Nanobody design against a SnoaL-like protein from Paludibacterium

The starting design was a 117-residue nanobody (VHH) that sat against helices and a connecting loop near the N-terminus of its target, a SnoaL-like protein from Paludibacterium. All structures and binding changes here were computed, and none was checked by measurement.

Target sequence: MNHANLVTEALQTVLSGATEPGLVERYFAPSYTQLVDGKQLDYTSFVRHLATLHQRVESLDLRIDQLIAQDDKVVSVHYVTVKKSDATQTFYKVIAVFTIQAGRIVRCEELTRLEQGDNVDRDLGSC

Starting design: QVQLQESGGGLVEAGGSLRLSCLGSGLISSFNYVGWFRQAPGKEREFVASILSSDGYTNYADSVKGRFTISRDNAKNTVYLQMSSLKPEDTAVYYCAGLSKSGKYVWGQGTQVTVSS

Predicted structure:
């Protein structure tokens, strides 16, 4: 699977709430680190974040606008719309750089900008 | 939207085998993955097994590992769940579900599996 397709499939599957046992491990290496707006997560914290995210939201819609792949890097521009259980919606723009080794994502560095919604919900749009 | 239809359920004795089938109305490979889930009376729906469309990577719940096998036949546009060494605890309605590229599950109608002791 080429690197662009790996990142596309990972985003579509993991961000959408499909967190069945072993699925995150198919896409992300145990050495994974994530840097989002100056906050760093390791693999364990990332998995915990995904679980918390999907408990807090009613639905999460992903739209991938651009993917640029070269060597071990993939750059994405994507949008996340989050609907909370109280029917409020927030809309985020994400620019992310993924590093891939041995067919798995080992690092992501991203900037996430709230386009519409309350700033308290900023972490809902992060991968 | 591709729709999913299960078949192959029924009554079977403990220790027996059944094969469930999940047929798509359109290409089942259009999903990121297809999975089997089950729901026993009074319990929550639980994951059983899944298979990725991209590379055939399979994943199983611990309770069925070693007894159940998920497989795909693209020519027949069908995903199978081969169940062996069935136990009364496996009694449930079994659902096929596909995870679309938009991140939504598409669910079949379910097929009853009853394992008698």
């Amino acid at each position: 699977m080429n690197h662009a397709n790996l990142v596309t499939e990972a985003l579509q599957t993991v961000l959408s709430g499909a967190t069945e046992p072993g699925l995150v491990e198919r896409y992300f290496a145990p050495s994974y680190t994530q840097l989002v707006d100056g906050k760093q997560l390791d693999y364990t914290s990332f998995v915990r974040h995904l679980a918390t995210l999907h408990q807090r939201v009613e639905s999460l819609d992903l739209r991938i606008d651009q993917l640029i792949a070269q060597d071990d890097k993939v750059v994405s521009v994507h949008y996340v719309t989050v609907k909370k259980s109280d029917a409020t919606q927030t809309f985020y723009k994400v620019i992310a750089v993924f590093t891939i080794q041995a067919g798995r994502i080992v690092r992501c560095e991203e900037l996430t900008r709230l386009e519409q919604g309350d700033n308290v919900d900023r972490d809902l749009g992060s991968c | 939207q591709v729709q999913l239809q299960e078949s192959g359920g029924g009554l079977v004795e403990a220790g027996g085998s059944l094969r469930l089938s999940c047929l798509g109305s359109g290409l089942i490979s259009s999903f990121n993955y297809v999975g089997w889930f089950r729901q026993a009376p009074g319990k929550e729906r639980e994951f059983v097994a899944s298979i990725l469309s991209s590379d055939g990577y399979t994943n199983y719940a611990d309770s069925v590992k070693g007894r159940f096998t998920i497989s795909r036949d693209n020519a027949k546009n069908t995903v199978y769940l081969q169940m062996s060494s069935l136990k009364p605890e496996d009694t449930a309605v079994y659902y096929c579900a596909g995870l679309s590229k938009s991140g939504k599950y598409v669910w079949g109608q379910g097929t009853q599996v009853t394992v008698s002791s």

Numbering is sequential along each chain and follows no antibody scheme. At the target's loop, binder Tyr33 and Tyr105 hydrogen-bonded to Glu20, framework Phe47 lay against Glu20 and Pro21, and Asn59 bonded to the Pro21 backbone. Along the target's helices, binder Leu52 and Tyr57 rested on Arg26, which formed a salt bridge with Asp55. Binder Ser54 hydrogen-bonded to Glu9, while Tyr33, Leu99 and Lys101 met target Leu23, Thr13 and Gln12, respectively.

Trial 1. p.Asn32Leu + p.Tyr57Phe changed a CDR1 asparagine that grazed target Glu9, Gln12 and Thr13, and the CDR2 tyrosine on Arg26. According to the structural model, the pair greatly decreased binding. No reliable pose emerged, and the effects of losing the amide and the hydroxyl could not be separated.

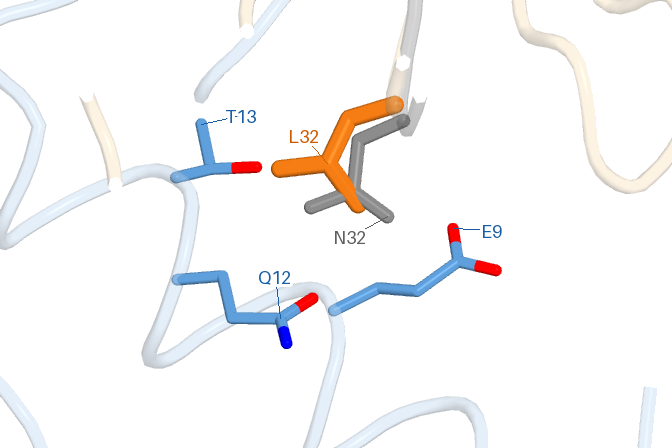
The p.Asn32Leu swap, with the old side chain in gray, the new one in orange, and target Glu9, Gln12 and Thr13 in blue. In every panel, a dashed line is a polar contact in that particular model; the text counts only contacts that most of the models share.

Trial 2. p.Tyr57Thr removed the ring that rested on target Arg26. In predicted binding, this made the binder far inferior to the baseline, the best design so far. Its placement became uncertain, perhaps because threonine cannot offer arginine the broad face of an aromatic ring.

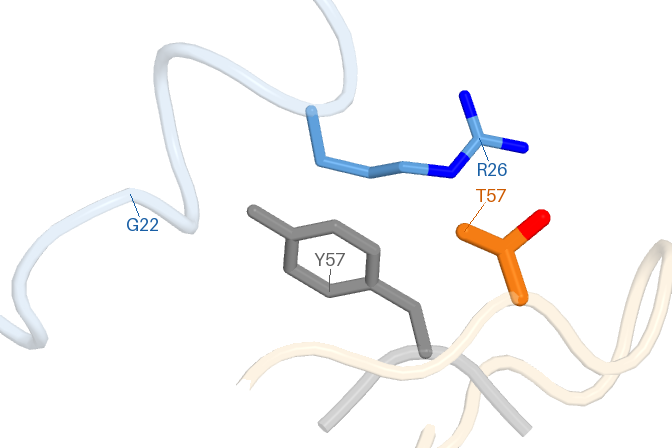
The p.Tyr57Thr swap with target Gly22 and Arg26.

Trial 3. p.Lys104Tyr replaced a CDR3 lysine that only brushed target Ser59. Under this swap, predicted affinity held about steady, and the baseline was kept. The tyrosine found no lasting contact, suggesting that this position contributed little.

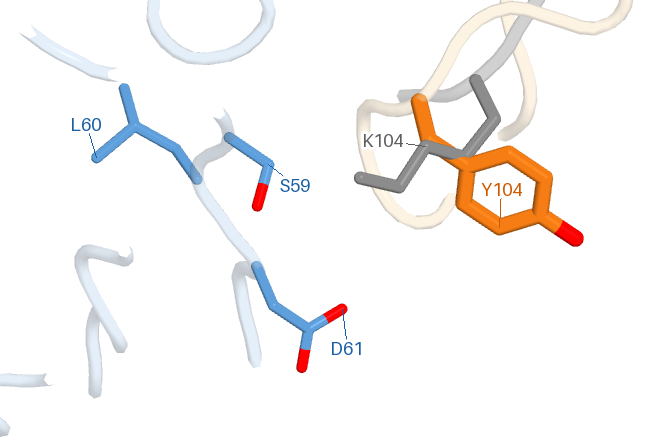
The p.Lys104Tyr swap with target Ser59, Leu60 and Asp61.

Trial 4. p.Gly103Leu added a side chain where CDR3 lightly touched target Ser16. In the model, it left binding essentially unaffected and was not adopted. Leucine lay against target Gln12, Ser16 and Leu62, but binder Tyr105 lost its hydrogen bond to Glu20, possibly offsetting the added packing.

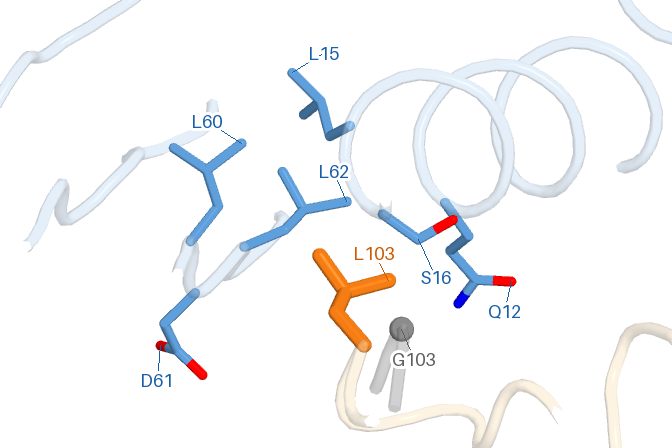
The p.Gly103Leu swap with target Gln12, Ser16, Leu62 and their neighbors.

Trial 5. p.Lys101Leu + p.Tyr105Val put aliphatic side chains in place of the CDR3 residues that leaned on target Gln12 and hydrogen-bonded to Glu20. The resulting binder was predicted to be far inferior to the baseline. It could not be placed with confidence. Valine's inability to bond to Glu20 was a plausible cause, although neither swap was tried alone.

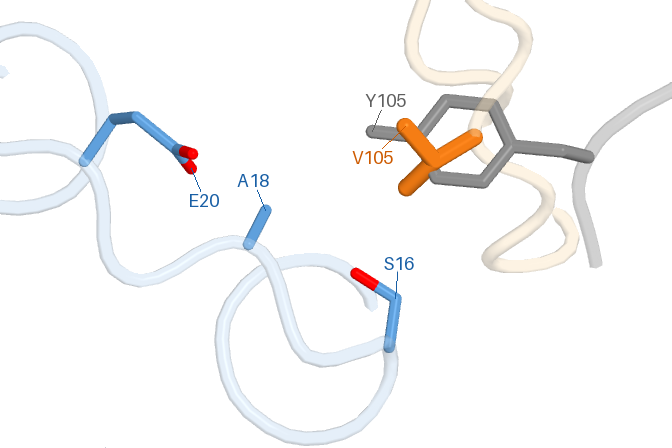
The p.Tyr105Val swap with target Ser16, Ala18 and Glu20.

Trial 6. p.Ser54Thr added a methyl group to the CDR2 serine that hydrogen-bonded to target Glu9. Computed affinity went down sharply, and no dependable pose remained. Since the hydroxyl was preserved, the branch may have crowded the site or disturbed the loop.

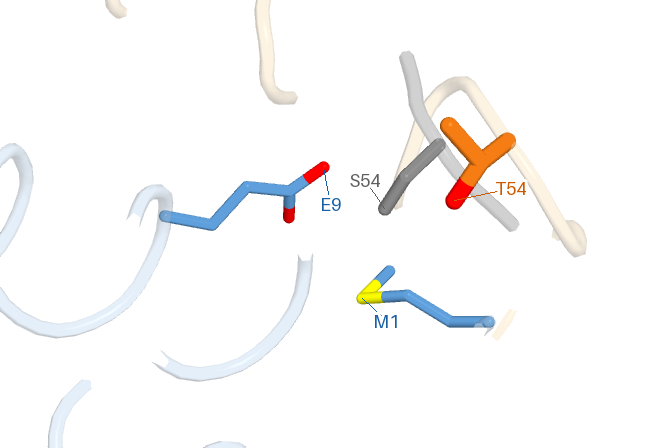
The p.Ser54Thr swap with target Met1 and Glu9.

Trial 7. p.Tyr105Arg replaced the CDR3 tyrosine that hydrogen-bonded to target Glu20. According to the structural model, it increased binding, and this design became the baseline. Arginine formed a salt bridge with Glu20 and a hydrogen bond to the backbone of target Gly17. A positive charge probably suited the carboxylate better than a neutral hydroxyl had.

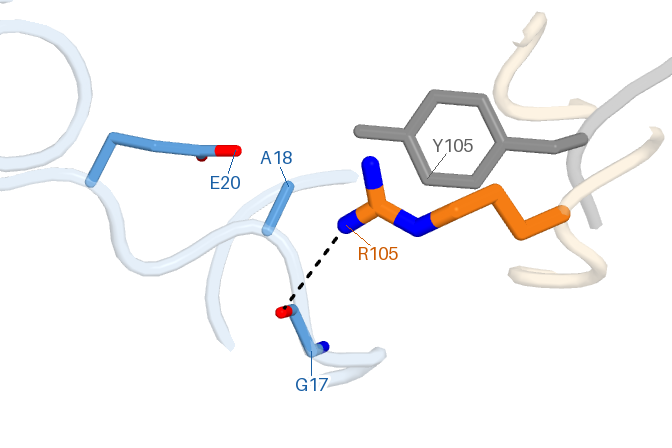
The p.Tyr105Arg swap with target Gly17, Ala18 and Glu20.

Trial 8. p.Ser50Tyr enlarged a CDR2 residue that had no stable target contact. In modelled binding, the result was inferior to the baseline. The tyrosine packed against target Glu20 and Leu23 and bonded to the Pro21 and Leu23 backbones, while binder Phe37, Phe47 and Leu99 gained packing. However, binder Leu52 left Leu23, and Tyr57 and Asn59 lost contacts with target Gly22. That rearrangement may have cost more than the ring supplied.

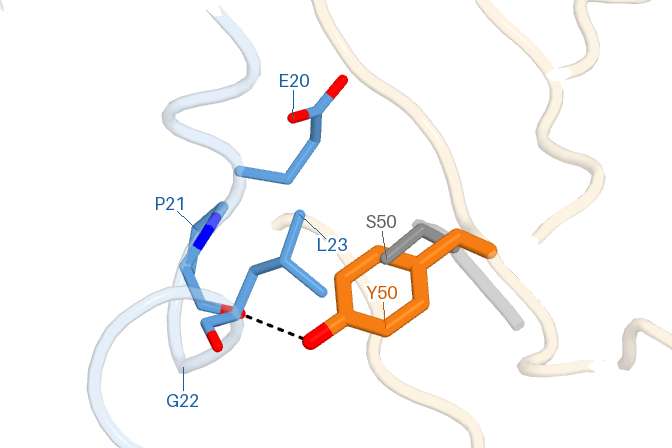
The p.Ser50Tyr swap with target Glu20, Pro21, Gly22 and Leu23.

Trial 9. p.Leu52Met altered the CDR2 leucine lying against target Leu23 and Arg26. Under this swap, predicted affinity went down. Methionine met target Glu9 instead, and binder Tyr57 and Asn59 lost their Gly22 contacts, although Phe47 and Lys101 gained others. The branched leucine probably seated CDR2 better than the flexible methionine.

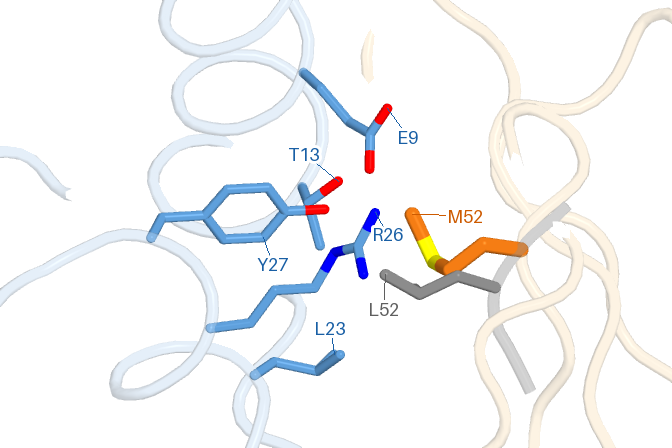
The p.Leu52Met swap with target Glu9, Leu23, Arg26 and their neighbors.

Trial 10. p.Asn59Thr + p.Ser102Asn changed a CDR2 residue then resting on target Gly22 and a CDR3 residue skimming Leu60, Asp61 and Leu62. The model showed binding about unaffected, so the baseline stood. Binder Thr59 still met Gly22 and Asn102 only grazed Asp61, so the interface had apparently changed little.

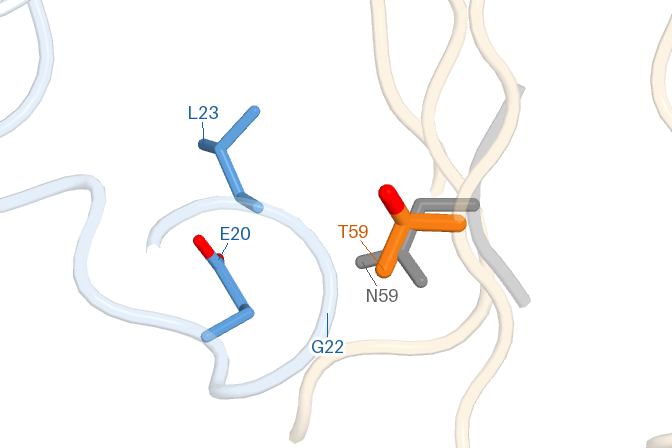
The p.Asn59Thr swap with target Glu20, Gly22 and Leu23.

Trial 11. p.Asn32Ile + p.Ser50Tyr replaced an asparagine then hydrogen-bonded to target Gln12 and the serine that lacked a steady partner. In predicted binding, the pair made the binder superior to the baseline, and both swaps were carried forward. Ile32 packed against target Glu9 and Gln12, while Tyr50 made its trial 8 contacts, with the same losses elsewhere in CDR2. Binder Tyr33 and Phe37 gained packing on Glu20, and Phe47 on Pro21. Only Ile32 distinguished this design from trial 8, so it evidently helped, perhaps by covering the carbon stems of those polar helix residues. Whether it needed Tyr50 was untested.

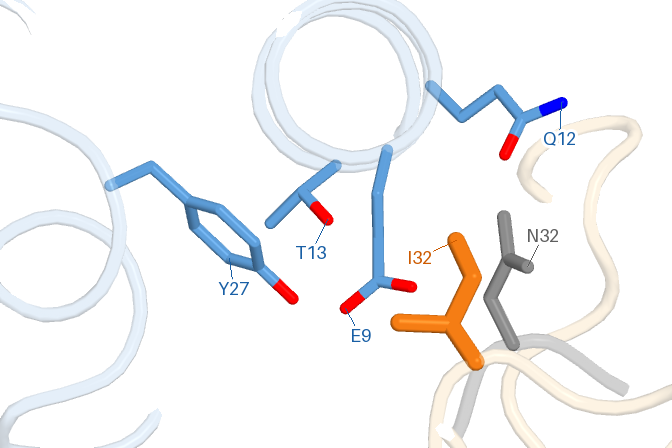
The p.Asn32Ile swap with target Glu9, Gln12, Thr13 and Tyr27.

Trial 12. p.Gly103Thr changed the glycine that brushed target Ser16. Computed affinity held roughly steady, and the swap was not kept. Threonine touched target Gln12, Leu15 and Ser16 and bonded to the Leu60 backbone, and binder Lys101 gained a backbone hydrogen bond to Gln12. As with leucine, the extra contacts did not account for the flat result.

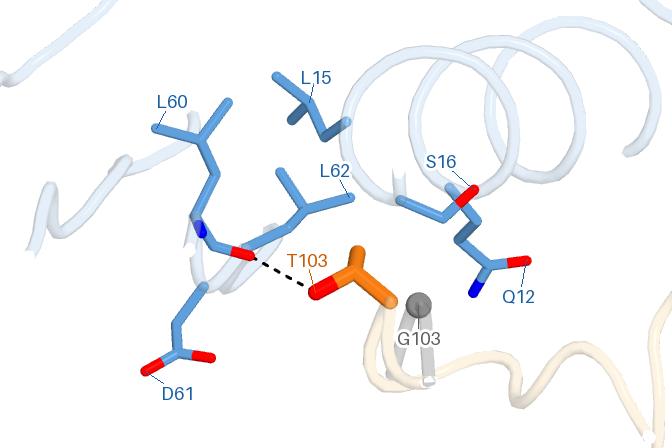
The p.Gly103Thr swap with target Gln12, Leu15, Ser16, Leu60 and their neighbors.

Trial 13. p.Asp55Thr replaced the CDR2 aspartate that formed a salt bridge with target Arg26. According to the model, it increased binding, and it joined the baseline. Threonine had no persistent target contact, so the contacts did not explain the gain. Possibly the aspartate had cost more in lost hydration than its salt bridge returned.

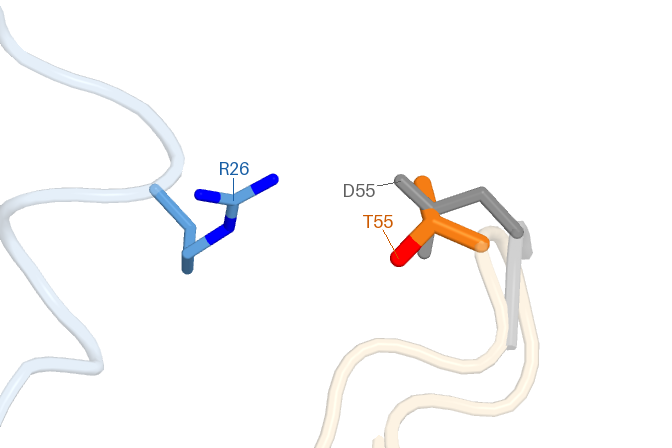
The p.Asp55Thr swap with target Arg26.

Trial 14. p.Arg105His exchanged the arginine paired with target Glu20. In expected binding, this left the binder far inferior to the baseline. Histidine scarcely reached Glu20, and a new backbone hydrogen bond from binder Lys101 to Gln12 did not compensate. Being shorter and mostly neutral, histidine probably could not sustain the salt bridge.

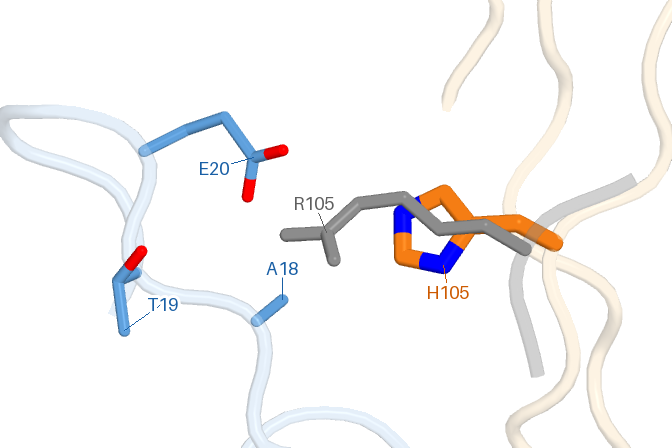
The p.Arg105His swap with target Ala18, Thr19 and Glu20.

Trial 15. p.Asn59Tyr replaced the asparagine now hydrogen-bonded to the backbone of target Pro21. Under this swap, predicted affinity fell steeply. The ring lay on Pro21 and Gly22 without that bond. Because threonine had been tolerated in an earlier pair, bulk may have mattered as much as the lost bond.

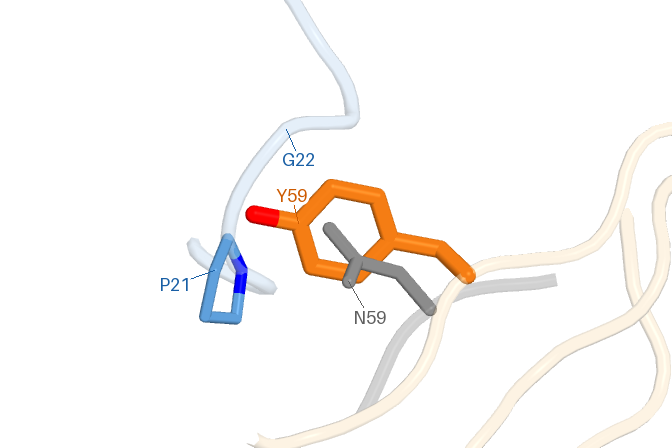
The p.Asn59Tyr swap with target Pro21 and Gly22.

Trial 16. p.Tyr33Leu changed the CDR1 tyrosine that hydrogen-bonded to target Glu20 and lay against both Glu20 and Leu23. In the structural model, binding was about unaffected, and the baseline stayed. Leucine kept only the Leu23 contact, and binder Phe37 came off Glu20. Hydrophobic packing on Leu23 thus appeared sufficient here.

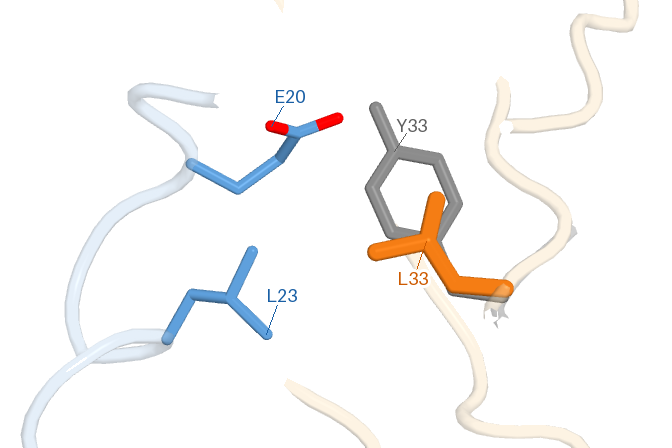
The p.Tyr33Leu swap with target Glu20 and Leu23.

Trial 17. p.Tyr33Asn put a small polar residue in place of the same tyrosine on target Glu20 and Leu23. This binder was predicted to be far inferior to the baseline. Asparagine kept a hydrogen bond to Glu20 but lost the packing. Together with the leucine result, this suggested that nonpolar contact mattered more than the bond.

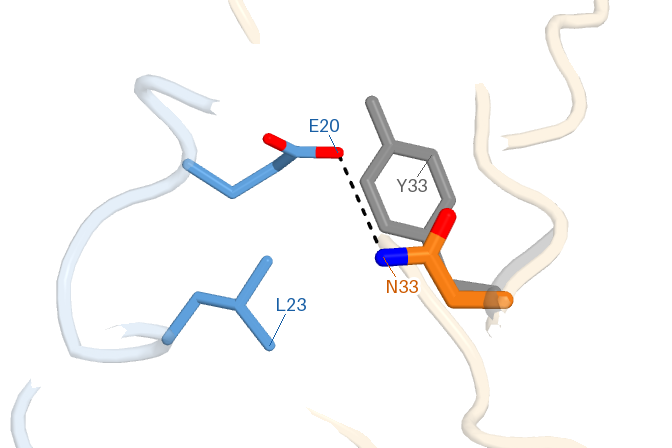
The p.Tyr33Asn swap with target Glu20 and Leu23.

The best design came from trial 13 and carried p.Asn32Ile + p.Ser50Tyr + p.Asp55Thr + p.Tyr105Arg. It was predicted to bind far better than the start, with a confidently modelled interface.

Final design: QVQLQESGGGLVEAGGSLRLSCLGSGLISSFIYVGWFRQAPGKEREFVAYILSSTGYTNYADSVKGRFTISRDNAKNTVYLQMSSLKPEDTAVYYCAGLSKSGKRVWGQGTQVTVSS

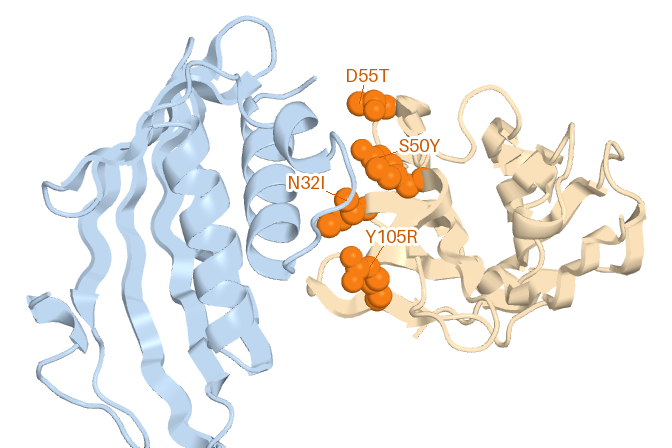
The final complex, with the target in pale blue, the binder in pale orange, and side chains that differ from the start as orange spheres.

The predictions favored a binder gathered around target Glu20 to Leu23, with a long, positively charged residue at binder position 105 to pair with Glu20, tyrosine or leucine at 33 to cover Leu23, and a compact polar residue at 59 beside Pro21 and Gly22. Framework Phe37 and Phe47 also lined this patch but were never varied. Isoleucine at 32, against target Glu9 and Gln12, was favored together with tyrosine at 50, which was unfavorable alone. In CDR2, the predictions preferred Leu52 and Tyr57 on target Arg26, a small serine at 54 for Glu9, and neutral threonine over aspartate at 55.

They argued against histidine at 105, a small polar residue at 33, a bulky ring at 59, methionine at 52, and threonine at 54 or 57. Swaps at binder positions 102 to 104 brought no predicted gain, even when they added contacts.